# Mutating a minibinder against the MAM domain of apical endosomal glycoprotein

The target was the MAM domain of human apical endosomal glycoprotein.

Target sequence: FACDFEQDPCGWRDISTSGYSWLRDRAGAALEGPGPHSDHTLGTDLGWYMAVGTHRGKEASTAALRSPTLREAASSCKLRLWYHAASGDVAELRVELTHGAETLTLWQSTGPWGPGWQELAVTTGRIRGDFRVTFSATRNATHRGAVALDDLEFWDCGL

Starting binder sequence: GDLDVEAIMLNAMEQFMKQMRRAQEQAKGEEEKKDMEKIMKPFQQRMQQYQDLAERYAEEEQQ

Predicted complex (target, then binder):
């Protein structure tokens, strides 16, 4: 259950409530600014990934990208992804698990951000029943908040 | 309960150690201290969130 974004978002949905939101994008189209200059999958400016759309606002904003609903998780289930964030542009990145009425933060970072694409692996453990995962990027009011995601994979999650 | 709180806690601890190591490698002195604090505080909040869930699961089993 993996998405390299080369054809479509594979059921991942932008659930942002502001103009700071996720779009399927390509490095060549975002030639200016702090975003990645190549995607992770192909390593070229011709590959596709999910990126936070650039909107100028005076208020802090969160862009949220939510997975399709998964039915259950085996004990070894993990979300593996690659992210790209420029220093100073992003206040926080988060991975949240939603199961029924429960929402838990599984991973969070306020930086420092490494150079280039960074790998993240988040283990969920055994889950009984339906769940979703949300990746969120929060920007400060004065920043564009360039963030990209590629190669999102739910690894070993089926029973 | 439906979520494996122990597994979630172990994952959070692994990620915390990785983040702390990276912060130590990338900065020194006062900047390192600030970077580590920015990692420590949210980690403590997550661990509290997980502990609260485990307590709710325990209460539900007694009903």
């Amino acid at each position: 259950f993996a998405c390299d974004f080369e054809q479509d978002p594979c059921g991942w949905r932008d659930i942002s409530t502001s103009g700071y939101s996720w779009l399927r994008d390509r490095a060549g189209a975002a030639l200016e600014g702090p975003g990645p200059h190549s995607d992770h999958t192909l390593g070229t400016d011709l590959g596709w990934y999910m990126a936070v759309g650039t909107h100028r606002g005076k208020e802090a904003s969160t862009a949220a990208l939510r997975s399709p609903t998964l039915r259950e998780a085996a004990s070894s289930c993990k979300l593996r992804l690659w992210y790209h964030a420029a220093s100073g542009d992003v206040a926080e990145l988060r991975v949240e698990l939603t199961h029924g009425a429960e929402t838990l933060t599984l991973w969070q970072s306020t930086g420092p951000w490494g150079p280039g694409w960074q790998e993240l692996a988040v283990t969920t453990g055994r889950i009984r029943g339906d769940f979703r995962v949300t990746f969120s990027a929060t920007r400060n009011a004065t920043h564009r908040g360039a963030v990209a995601l590629d190669d999102l994979e739910f690894w070993d999650c089926g029973l | 309960g439906d979520l494996d709180v122990e597994a979630i806690m172990l994952n959070a601890m692994e990620q915390f150690m990785k983040q702390m190591r990276r912060a130590q490698e990338q900065a020194k002195g006062e900047e390192e201290k600030k970077d580590m604090e920015k990692i420590m505080k949210p980690f403590q909040q997550r661990m509290q969130q997980y502990q609260d869930l485990a307590e709710r699961y325990a209460e539900e089993e007694q009903q």

All structures and effects on binding described here were computed, and none was tested in an experiment.

## Candidate 1: L3→I

The mutation L3→I, in the binder's N-terminal loop, came out level in the prediction with the starting design, which remained the baseline. Leucine had rested against the target's L97, H99 and I127. Isoleucine, which branches closer to the backbone, kept H99 but exchanged the others for L104.

Elsewhere, binder Y50 settled against target T105, while binder N11 and Q49 lost hydrogen bonds to the target backbone at T123 and T103, respectively. The contacts were rearranged with no net benefit.

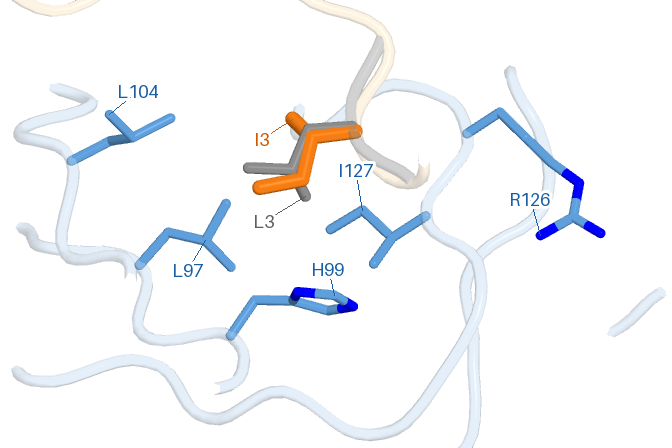
L3→I, with the old side chain in gray, the new one in orange and target residues L97, H99, L104, R126 and I127 in blue. The close-ups each come from a single predicted structure, whose polar contacts are dashed; the text goes by what most predictions agree on, which may be fewer bonds.

## Candidate 2: D35→M

With D35→M in helix 2, the binder came out slightly ahead in the prediction, and the mutation entered the baseline. The aspartate had only grazed target P112, and the methionine made no consistent contact with the target in this model. Removing a charge near a nonpolar proline may have helped, but the contacts did not explain the gain.

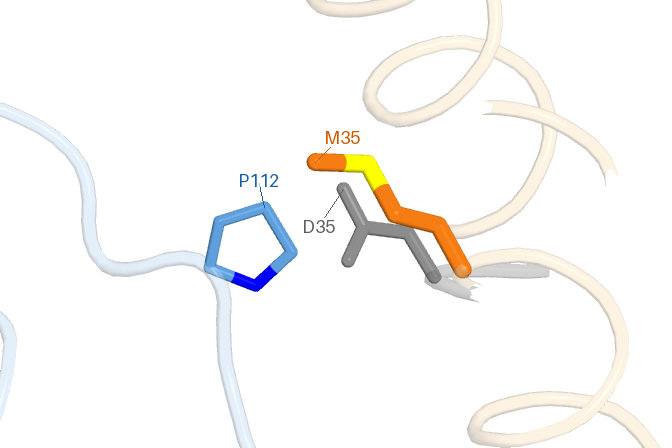
D35→M on the binder, shown with target P112.

## Candidate 3: Q26→I

Q26→I, in helix 1, left the binder about as likely to bind as the baseline, by the model. Glutamine had brushed P112 in a target loop, and isoleucine sat more fully against it, a reasonable pairing of nonpolar groups. Meanwhile, binder L53 lost contact with target L104. The mutation was not kept.

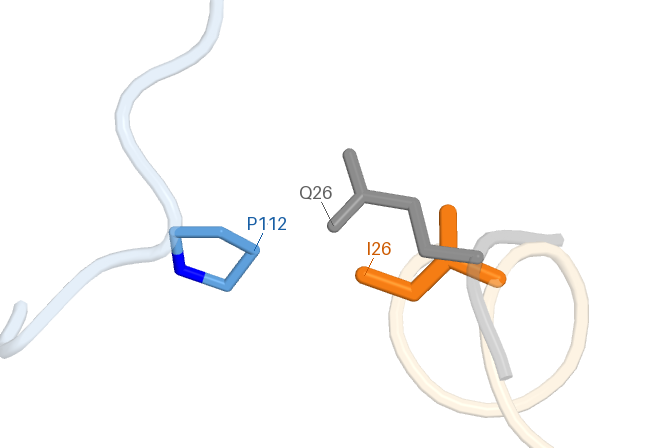
Q26→I beside the target's P112.

## Candidate 4: Q26→L

Leucine at the same position, Q26→L, was neither superior nor inferior by the score. Like glutamine, it only skimmed target P112. A hydrogen bond appeared between binder R46 and the backbone of target L106, but it brought no evident advantage, and the baseline kept Q26.

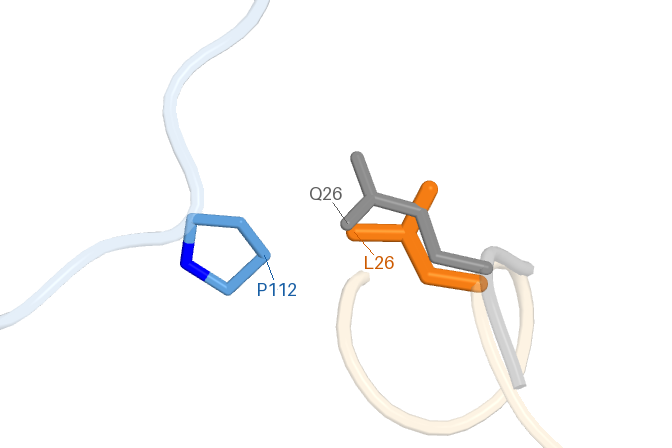
Q26→L, with P112 of the target drawn.

## Candidate 5: Q26→Y

The candidate carrying Q26→Y tied with the baseline in the prediction and was set aside. Tyrosine lay against target P112, as aromatic rings often do with proline. Binder R46 gained a hydrogen bond to the target backbone at L106, while binder N11 lost its bond at T123. As with isoleucine, fuller contact with the proline did not improve the design as a whole.

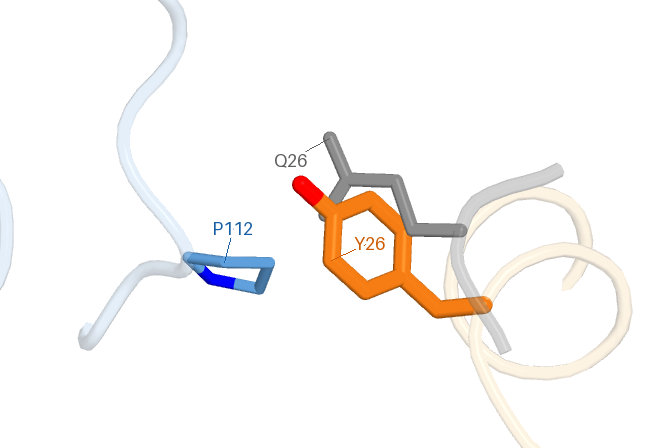
Q26→Y next to target residue P112.

## Candidate 6: L3→M

Back in the N-terminal loop, L3→M made no appreciable difference by the score. The flexible methionine retained the target's H99 and I127, gave up L97 and reached E102 and L104. New contacts also formed from binder D2, R22 and K38 to target H99, P112 and T110, respectively. A longer list of contacts was thus no guarantee of a better prediction, and L3 stayed.

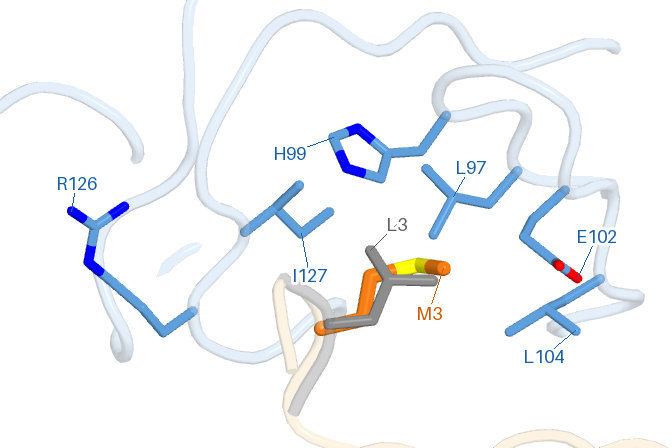
L3→M among target residues L97, H99, E102, L104, R126 and I127.

## Candidate 7: R56→I

R56→I, in helix 2, made the design far less likely to bind, by the model, and was dropped. Arginine had formed a salt bridge with target E102. With isoleucine in its place, the binder could not be positioned on the target with confidence, so there were no reliable new contacts to read. A short, nonpolar side chain cannot pair with a carboxylate, which made the lost salt bridge a plausible cause.

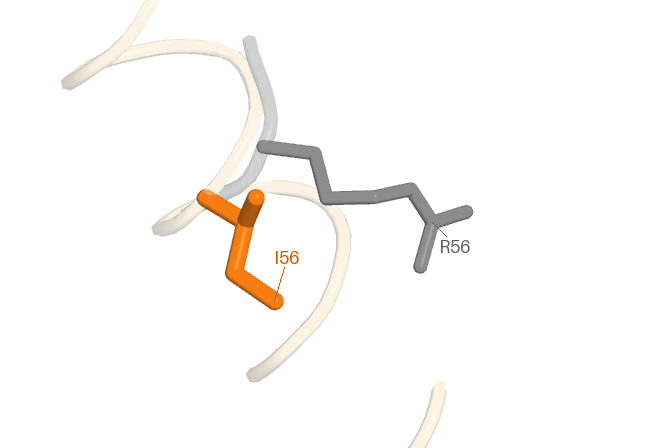
R56→I, with the old binder laid onto the new pose and no target residue close enough to draw.

## Candidate 8: I8→L

The helix 1 mutation I8→L came out ahead in the prediction and joined D35→M in the baseline. Isoleucine had leaned on target L106, whereas leucine made light contact across L104, L106 and T124. Binder R46 gained a hydrogen bond to the backbone of target L106, and binder L53 parted from target L104.

Leucine generally suits a helix better than isoleucine, and its shape may have fitted this largely nonpolar patch more comfortably. The R46 bond was unlikely to be the whole explanation, since it had also appeared with Q26→L and Q26→Y without benefit.

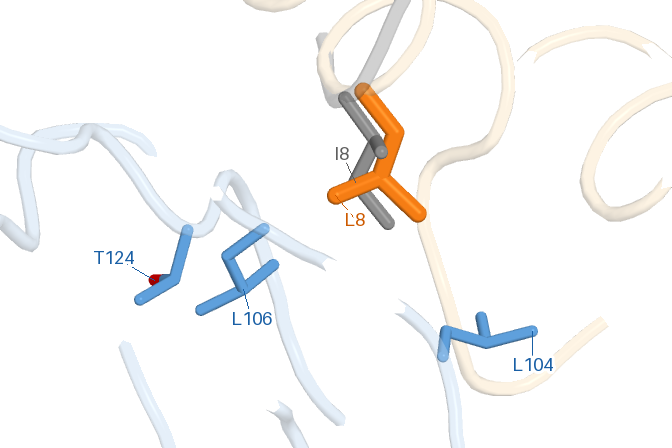
I8→L with the target's L104, L106 and T124.

## Candidate 9: R21→E

Reversing a charge in helix 1 with R21→E left the prediction essentially unchanged. Neither side chain engaged the target consistently, and the only contact lost was between binder Q26 and target P112. The position probably tolerated either charge because it lay outside the interface. The baseline retained R21.

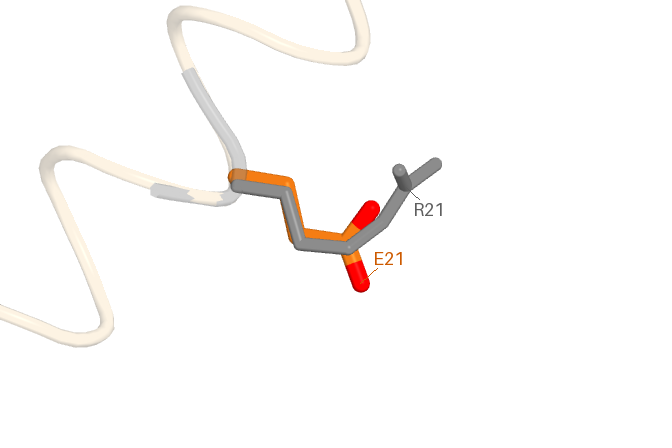
R21→E, with no target residue near enough to be shown.

## Candidate 10: R46→I

By the score, R46→I in helix 2 was slightly superior, and it was carried forward. Arginine had lain against target T105 and donated a hydrogen bond to the backbone of L106. Isoleucine kept the T105 contact and necessarily gave up the bond.

Contacts shifted along helix 1 as well. Binder L8 settled onto target T124, and binder N11 gained contact with target V122 and a hydrogen bond to the L106 backbone. Binder Q15 lost its own bond to that backbone, while binder L3 and Q26 drew away from target L97 and P112, respectively. A compact nonpolar side chain may have suited the methyl group of T105, though the small gain could also have come from these wider adjustments.

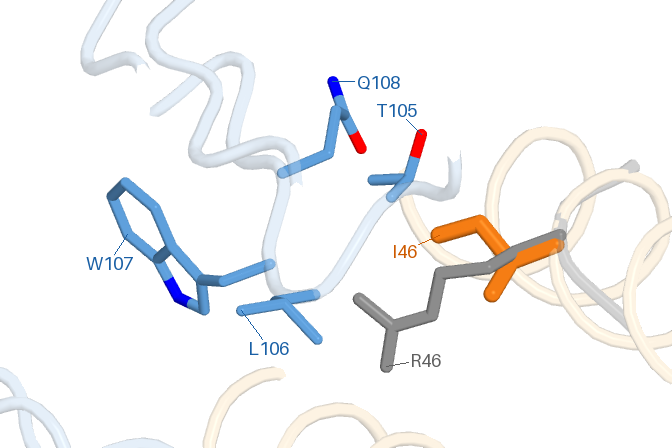
R46→I alongside target residues T105, L106, W107 and Q108.

## Candidate 11: P42→I

P42→I, one turn earlier in helix 2, made the design slightly more likely to bind, by the model, and became part of the baseline. Both proline and isoleucine rested on target Q108, and binder Q49 gained a hydrogen bond to target T105. Proline lacks the amide hydrogen needed for regular helical bonding, so replacing it may have let the helix lie better along the target strand.

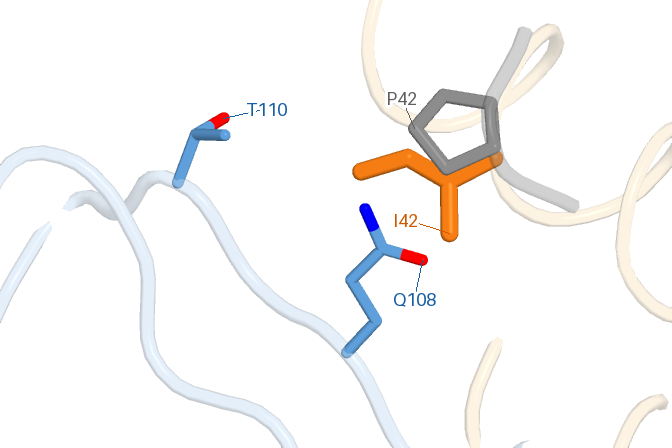
P42→I near Q108 and T110 of the target.

## Candidate 12: Q26→L

Tried on the updated baseline, Q26→L finished even in the prediction and was not adopted. Glutamine by now sat against target P112, and leucine did the same. Binder D4 picked up contacts with target G125 and R126, to no noticeable effect. The intervening mutations had not made leucine any more useful at this position.

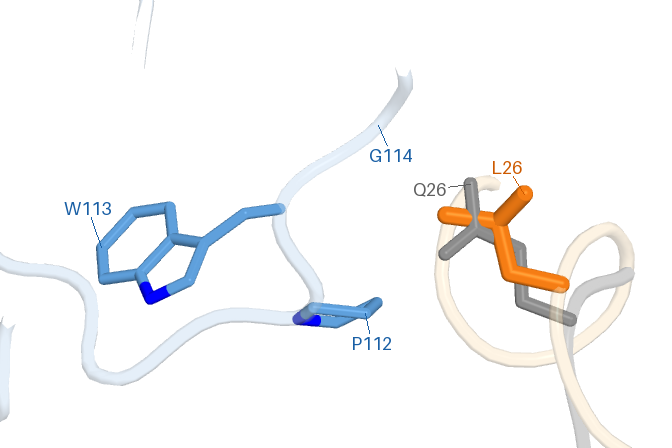
Q26→L with target residues P112, W113 and G114.

## Candidate 13: R22→Y

With R22→Y in helix 1, the candidate fell far behind in the prediction, so the baseline kept R22. The arginine had formed a hydrogen bond with target Q118, while the tyrosine variant had no dependable placement on the target. Tyrosine can also donate a hydrogen bond, but its rigid ring may have been unable to follow arginine's flexible path. The loss of positive charge could have mattered too.

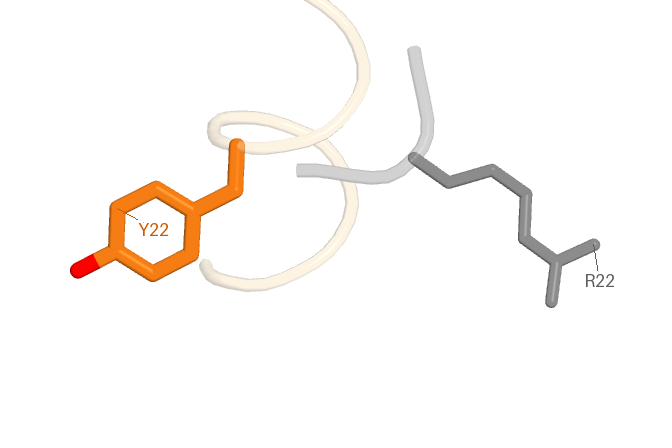
R22→Y, with the previous binder superimposed on the new pose and no target residue within drawing distance.

## Candidate 14: D2→W

D2→W, in the N-terminal loop, was far inferior by the score and was discarded. Aspartate had nestled against target H99 and R128, with a hydrogen bond between its backbone and that of R128. The tryptophan variant yielded no trustworthy arrangement of the complex.

A backbone bond does not require a particular side chain, but it does require room for the chains to approach. The bulky indole may have denied that room, and it also removed a negative charge beside the target's arginine.

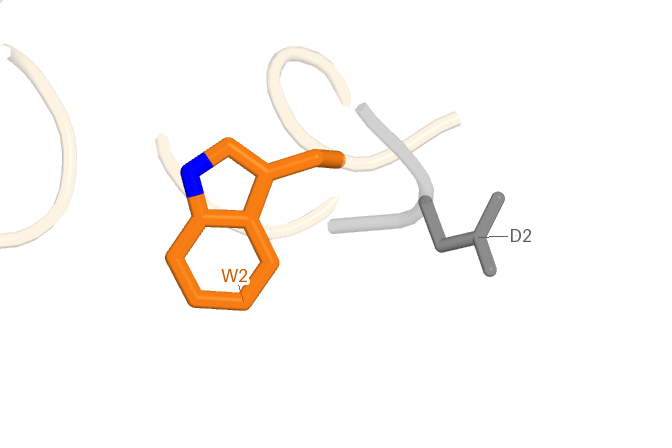
D2→W, with the old binder overlaid on the new pose and no target residue close enough to appear.

## Candidate 15: R56→N

Asparagine in helix 2, R56→N, left the design much less likely to bind, by the model, and the baseline stood. Where arginine had paired with target E102, the variant's position on the target was uncertain. Polar asparagine and nonpolar isoleucine had both fared badly here, suggesting that the position depended on arginine's positive charge, its reach, or both.

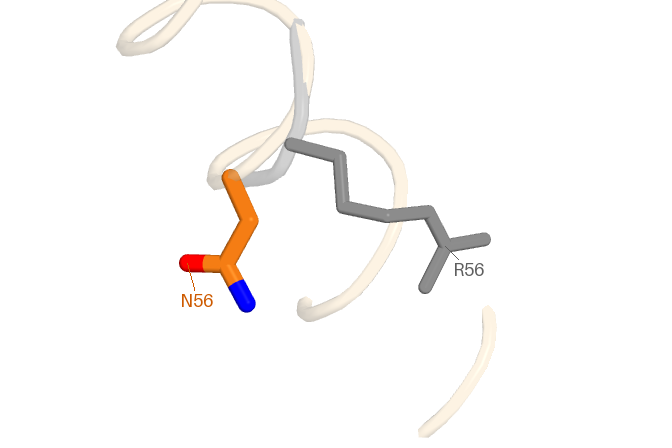
R56→N, with the earlier binder aligned to the new pose and no target residue near enough to draw.

## The final design: I8→L, D35→M, P42→I and R46→I

The best design combined I8→L, D35→M, P42→I and R46→I. Although most of these steps were slight, together they put it far ahead of the start in the prediction, with a confidently modeled interface.

Final binder sequence: GDLDVEALMLNAMEQFMKQMRRAQEQAKGEEEKKMMEKIMKIFQQIMQQYQDLAERYAEEEQQ

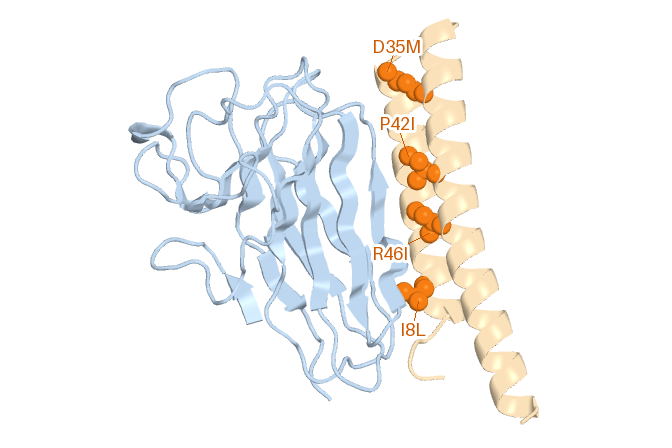
The whole final complex, with the target in pale blue, the binder in pale orange and side chains that differ from the start as orange spheres.

## What this target wanted from a binder

The predictions favored a binder that offered polar partners to the backbone of the target's strands. In the final model, binder N11 hydrogen-bonded to that backbone at L106 and T123, Q15 at A121, Q19 at Q108, and Q49 and Y50 at T105. These binder positions were never mutated, so their importance was inferred from structure alone. The binder's loop added backbone bonds from D2 and D4 to target R128 and R126, respectively.

The predictions also favored keeping charged side chains at particular binder positions: R56 opposite target E102, R22 reaching target Q118, and the small, acidic D2 beside target H99 and R128. The changes to avoid were shorter, neutral residues at 56 and the aromatic replacements tried at 2 and 22.

The predicted gains came from nonpolar residues in the binder's helices: leucine at 8 near target T124 and, more modestly, isoleucine at 42 and 46 against target Q108 and T105, and methionine at 35, which rested on target P112 in the final model. Other hydrophobic residues at binder position 3, nonpolar or aromatic ones at 26 and a reversed charge at 21 were tolerated but brought no predicted advantage.